Engineer: The target is the non-heme iron oxygenase ferredoxin subunit from Ottowia: MNDWIAVATEGELFEGAAIAVTPIDDEIAIYKTEAGEVFATDNICTHDGHGRLCDGWLEGYEIECPLHQGRFDIRSGEATLAPCSDAIRSYAAKIEDGRVWLRLVD

The starting nanobody, numbered sequentially like the target, is: QVQLQESGGGLVQPGGSLRLSCAASGRIFSILAMSWFRQAPGKEREFVAVAFSRGGRTFYADSVQGRFTVSRDDAKNTVYLQMNSLKPEDTAVYYCAIIERGSSGRLSLYWGQGTQVTVSS

The predicted pose of the binder on its target:
Amino acid sequence: MNDWIAVATEGELFEGAAIAVTPIDDEIAIYKTEAGEVFATDNICTHDGHGRLCDGWLEGYEIECPLHQGRFDIRSGEATLAPCSDAIRSYAAKIEDGRVWLRLVD
Amino acid sequence: QVQLQESGGGLVQPGGSLRLSCAASGRIFSILAMSWFRQAPGKEREFVAVAFSRGGRTFYADSVQGRFTVSRDDAKNTVYLQMNSLKPEDTAVYYCAIIERGSSGRLSLYWGQGTQVTVSS
Repeated sequence: MNDWIAVATEGELFEGAAIAVTPIDDEIAIYKTEAGEVFATDNICTHDGHGRLCDGWLEGYEIECPLHQGRFDIRSGEATLAPCSDAIRSYAAKIEDGRVWLRLVD
Repeated sequence: QVQLQESGGGLVQPGGSLRLSCAASGRIFSILAMSWFRQAPGKEREFVAVAFSRGGRTFYADSVQGRFTVSRDDAKNTVYLQMNSLKPEDTAVYYCAIIERGSSGRLSLYWGQGTQVTVSS
């Protein structure tokens, strides 16, 4: 069943970068890799409760939190570098027809 | 717990207009998104429009951009879809869908039963 909901336009998101959107209460980070692939996770780092991942450093499939340099895999939400240890939620994401789409509810 | 009732569908000539409504009722804690989808015979259900609670942002499918307008009346827990310049390709069952955060904090996606829109001469 199709339940993809548009949350941003493609022009807001550049290769190697991330943005934050708030289609629900929780802030969601949307990442675009250098190769143009799109991924999404919760935006707030689980280690400190304050770091915004969209403001961090994206390298390959890892996003580094700007406050304490822990890292997460943007595909799965798994923590990949201390001090981060608890996973963050990931969301299915895609770009199609000039829009960024998310599945917000499993 | 949450029930959705669409109304306003019908038969209209090409170039005409219709306004759909969808009222949410039941025990409602927090509606985060109100949206419209549609399904034509033999096709997958497709996104039409969404109105998010935060920031008042709206988004539309390319196929309806500029012709359809989504809006909300939060006092009535109702979402509207104003459909102008209708084309035969807009013929479909239109579904209302909402994302609601319950008092427990859990997100839920609720679907209406649908209303038929038919555009033909």

Analyst: All structures and outcomes here are computed, not measured.

Engineer: What is expected from changing the binder's R to K at position 57, S to G at 103 and L to D at 109?

Analyst: Probably much diminished binding, with no reliable pose. Only L109 steadily touches the target, at D3 and V105. Aspartate there may lose hydrophobic packing and repel D3, though the three substitutions can't be separated.

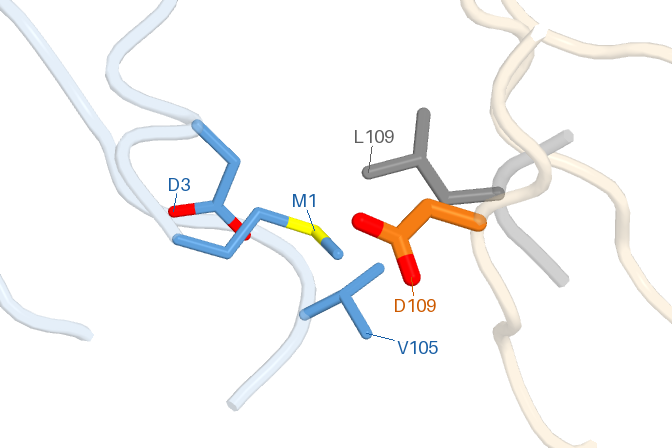
L to D at position 109 near target D3 and V105, with the old side chain gray, the new orange and target residues blue. The close-ups each come from a single predicted structure, whose polar contacts are dashed; the text goes by what most predictions agree on, which may be fewer bonds.

Engineer: Does F to V at position 52 improve affinity?

Analyst: No, predicted affinity drops sharply, and the pose becomes uncertain. In CDR2, F52 rests on target I5, V7 and P23. Valine is presumably too short to span that patch.

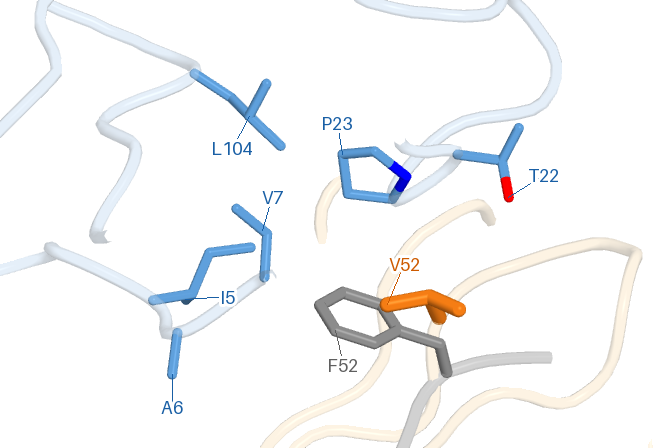
F to V at position 52, with target I5, V7 and P23.

Engineer: Do L to F at position 32, F to L at 52 and I to V at 99 favour binding?

Analyst: They favour predicted binding, making this candidate the parent. The pose shifts: F32 keeps target I24 but leaves D25, L52 keeps only V7, and V99 trades V105 for P23 and I24. Binder A33 and S53 gain hydrogen bonds to the target backbone at P23 and T22. No single substitution can take the credit.

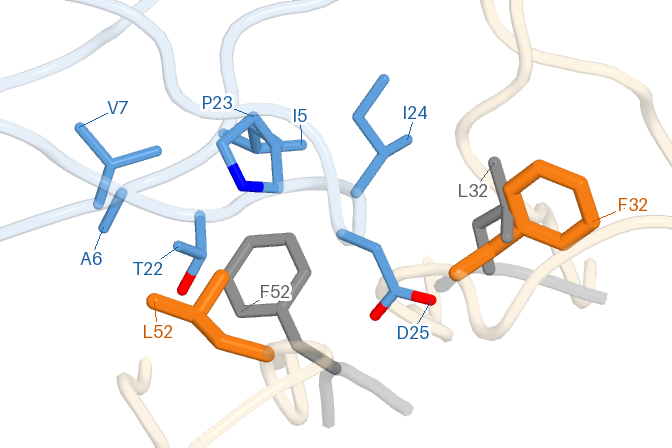
F to L at position 52 and L to F at 32, with target V7, P23 and I24.

Engineer: Is the candidate with F to I at position 32 and R to F at 106 stronger or weaker?

Analyst: Much weaker in the model, without a dependable pose. In the parent, F32 lies against target I24, while R106 packs on target R89 and Y91 and hydrogen-bonds to the S90 backbone. Phenylalanine's side chain can't make that bond, but either substitution could be responsible.

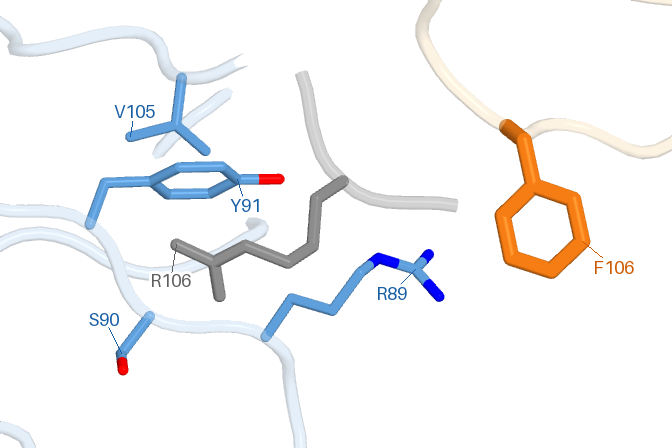
R to F at position 106, laid onto the parent's pose, with target R89, S90 and Y91.

Engineer: Do R to Q at position 101 and L to F at 107 make a poorer binder?

Analyst: Yes, a far poorer one is predicted. In CDR3, R101 forms salt bridges with target D26 and D42; neutral glutamine manages only a hydrogen bond to D26. F107 keeps target Y91 and L104 but loses leucine's hold on P23, I24 and I28. Both charge and fit may suffer.

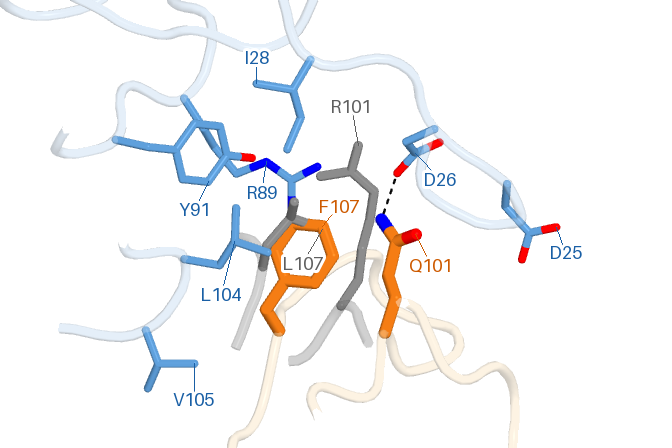
L to F at position 107 and R to Q at 101, with target D26, Y91 and L104.

Engineer: What about F to Y at position 32, F to I at 59 and E to M at 100?

Analyst: Probably diminished binding. Y32 only grazes target I24, where phenylalanine sits firmly. I59 still covers target A6, V7 and A8, and position 100 hardly reaches the target either way. Looser packing at 32 is a possible cause.

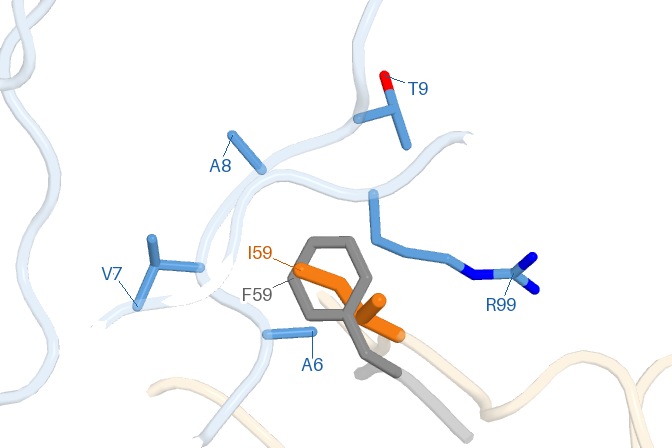
F to I at position 59, with target A6, V7 and A8.

Engineer: Does F to I at position 32 alone improve affinity?

Analyst: No, computed affinity falls steeply and no convincing pose emerges. This substitution could therefore explain the earlier loss alongside F106. Isoleucine branches close to the backbone and may meet target I24 less well than the ring does.

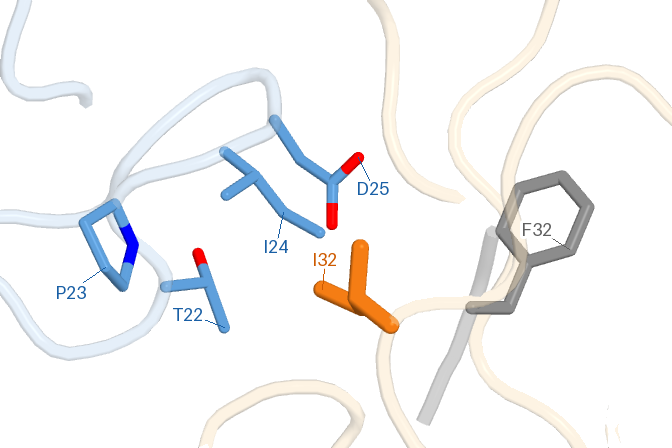
F to I at position 32, with target P23, I24 and D25.

Engineer: Do F to R at position 32 and V to F at 99 favour or disfavour binding?

Analyst: The model says they favour it, so this becomes the parent. R32 still packs against target I24, adding a hydrogen bond to its backbone and a salt bridge with D25. F99 leaves target P23 and I24 to cover I5, L104 and V105. Positive charge suits the acidic loop and a ring suits the hydrophobic patch, though their shares are unknown.

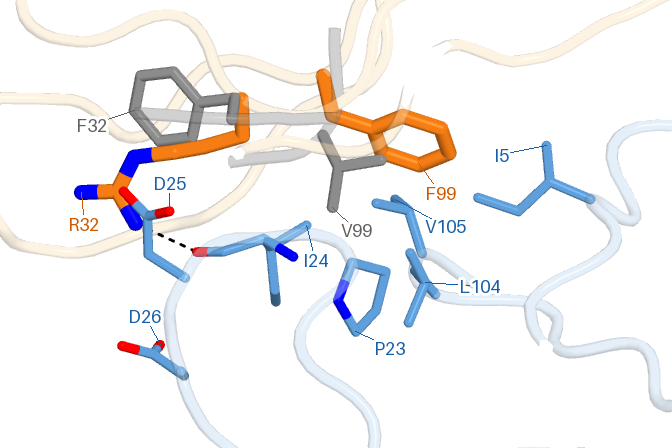
V to F at position 99 and F to R at 32, with target I5, I24, D25, L104 and V105.

Engineer: Is S to E at position 35 with L to I at 109 stronger or weaker?

Analyst: Far weaker, by prediction. I109 retains leucine's contacts with target D3 and V105. E35 presses on target I5, which serine merely brushes, and binder F37 loses both D3 and I5. A charge against that hydrophobic surface may be the trouble.

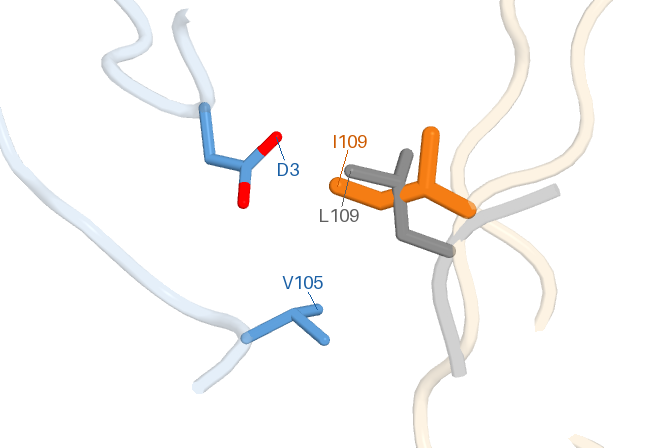
L to I at position 109, with target D3 and V105.

Engineer: Does L to V at position 107 give a poorer binder?

Analyst: Yes, it is expected to be poorer. Leucine touches target I24, L104 and V105, whereas valine misses V105. Binder R32 and S53 also lose hydrogen bonds to the target loop, suggesting that leucine's reach helps seat the binder.

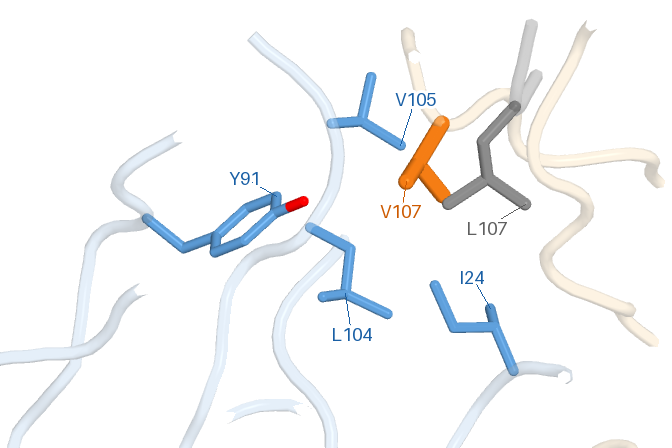
L to V at position 107, with target I24, L104 and V105.

Engineer: What is expected from S to L at position 53 and R to Y at 101?

Analyst: Probably diminished binding. S53 hydrogen-bonds to target P23 and D25, while leucine simply leans on D25. Y101 gains packing on target I24 but replaces the D26 salt bridge with a hydrogen bond. This acidic stretch seems to prefer the parent's polar partners.

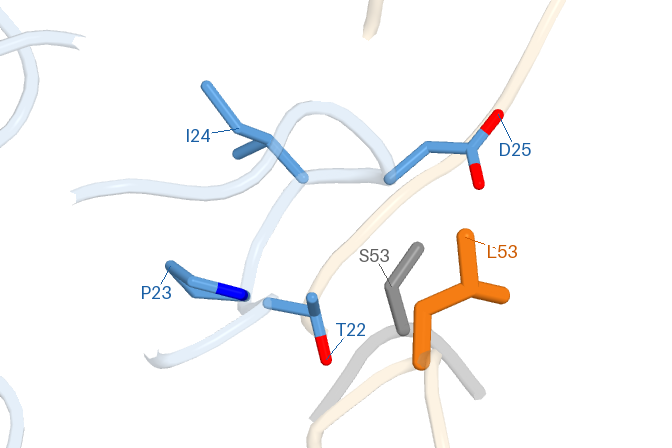
S to L at position 53, with target P23, I24 and D25.

Engineer: Do R to H at position 32 and L to V at 52 improve affinity?

Analyst: No, modelled affinity drops. H32 still touches target I24 and D25, but without arginine's hydrogen bond or salt bridge. V52 contacts target P23 as leucine does, although valine's earlier result means it may contribute too.

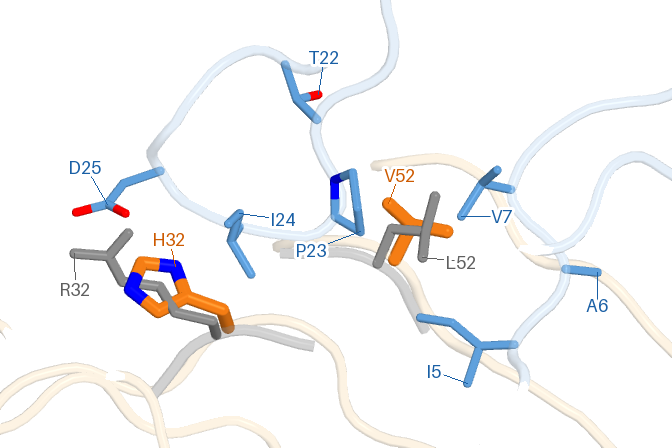
R to H at position 32 and L to V at 52, with target P23, I24 and D25.

Engineer: Does L to F at position 52 favour binding?

Analyst: It favours predicted binding, and this candidate becomes the parent. Leucine reaches only target P23, while the restored ring spans V7, T22 and P23. Binder A33 and R54 gain hydrogen bonds to that loop, although R32 loses its D25 salt bridge. The earlier gain with L52 may thus have come from its companion substitutions.

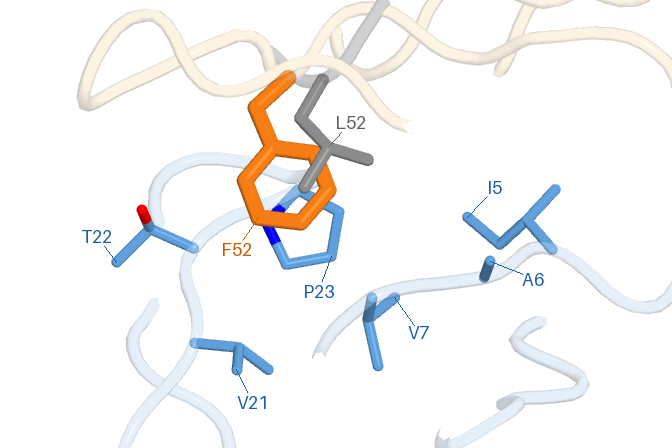
L to F at position 52, with target V7, T22 and P23.

Engineer: Is S to A at position 108 stronger or weaker?

Analyst: Neither; it is predicted to be about on par, so the parent stays. Both side chains just skim target V105, so the hydroxyl apparently adds little.

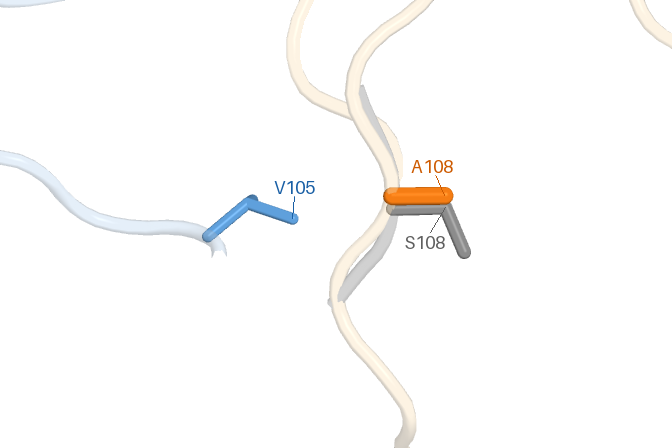
S to A at position 108, with target V105.

Engineer: Do A to S at position 33, F to Q at 59 and S to F at 108 make a poorer binder?

Analyst: Yes, far poorer in the prediction, with no trustworthy pose. In the parent, A33 nestles against target P23, F59 covers target A6 to A8, and S108 is peripheral. Polar side chains may disrupt the first two sites, but the cause isn't isolated.

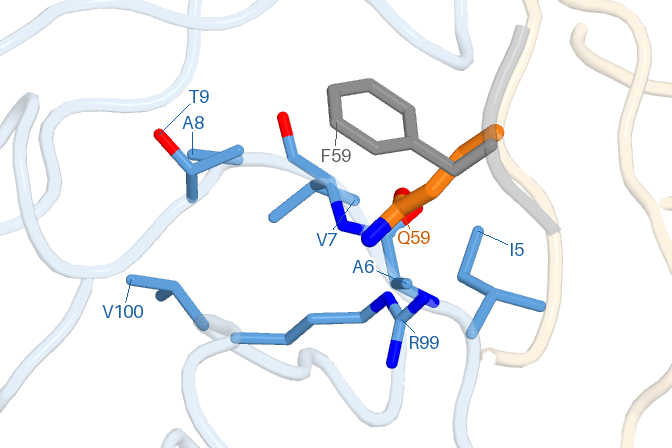
F to Q at position 59, laid onto the parent's pose, with target A6, V7 and A8.

Engineer: What is expected from F to R at position 52?

Analyst: Probably greatly diminished binding. Arginine leaves target V7 and P23 for I24 and D25, keeping T22, and binder A33 loses its grip on P23. Despite the nearby acids, this position appears to need hydrophobic bulk.

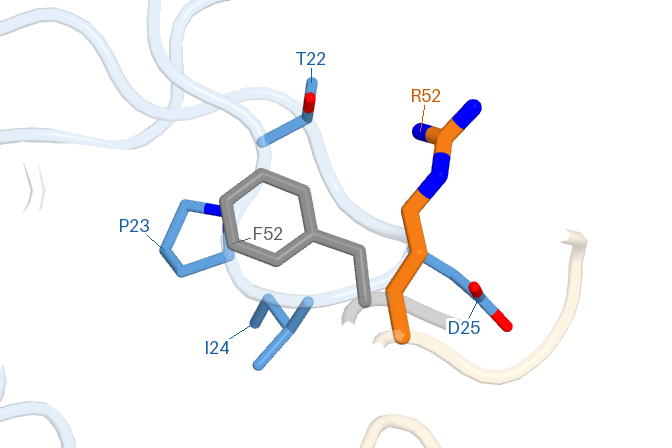
F to R at position 52, with the parent laid onto the new pose and target T22, P23, I24 and D25.

Engineer: Which design is best overall, and what does this target want?

Analyst: The best carries L to R at position 32 and I to F at 99, with F52 restored. Its modelled interface is confident, and it is predicted to bind far better than the start: QVQLQESGGGLVQPGGSLRLSCAASGRIFSIRAMSWFRQAPGKEREFVAVAFSRGGRTFYADSVQGRFTVSRDDAKNTVYLQMNSLKPEDTAVYYCAIFERGSSGRLSLYWGQGTQVTVSS

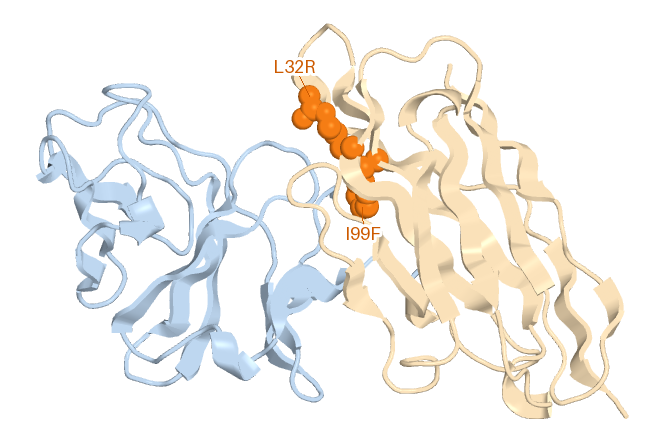
The final complex, with the target pale blue, the binder pale orange and side chains differing from the start as orange spheres.

Analyst: The predictions favour hydrophobic cover for the target's I5 to A8 strand, P23, L104 and V105, supplied by binder F37, F47, F52, F59, F99, L107 and L109. The clearest single-substitution evidence supports phenylalanine at 52 and leucine at 107.

They also favour positive and hydrogen-bonding partners along the target's T22 to E27 loop. Binder R32 and R101 pair with target D26, binder R54 pairs with target E27, and binder A33 and S53 hydrogen-bond to the loop's backbone. Elsewhere, binder R57 pairs with target E12, and binder D62 with target R99.

They disfavour valine or arginine at binder position 52, valine at 107 and isoleucine at 32. Less certainly, since these came in combinations, they argue against acids at 35 or 109 and against giving up the charge at 101.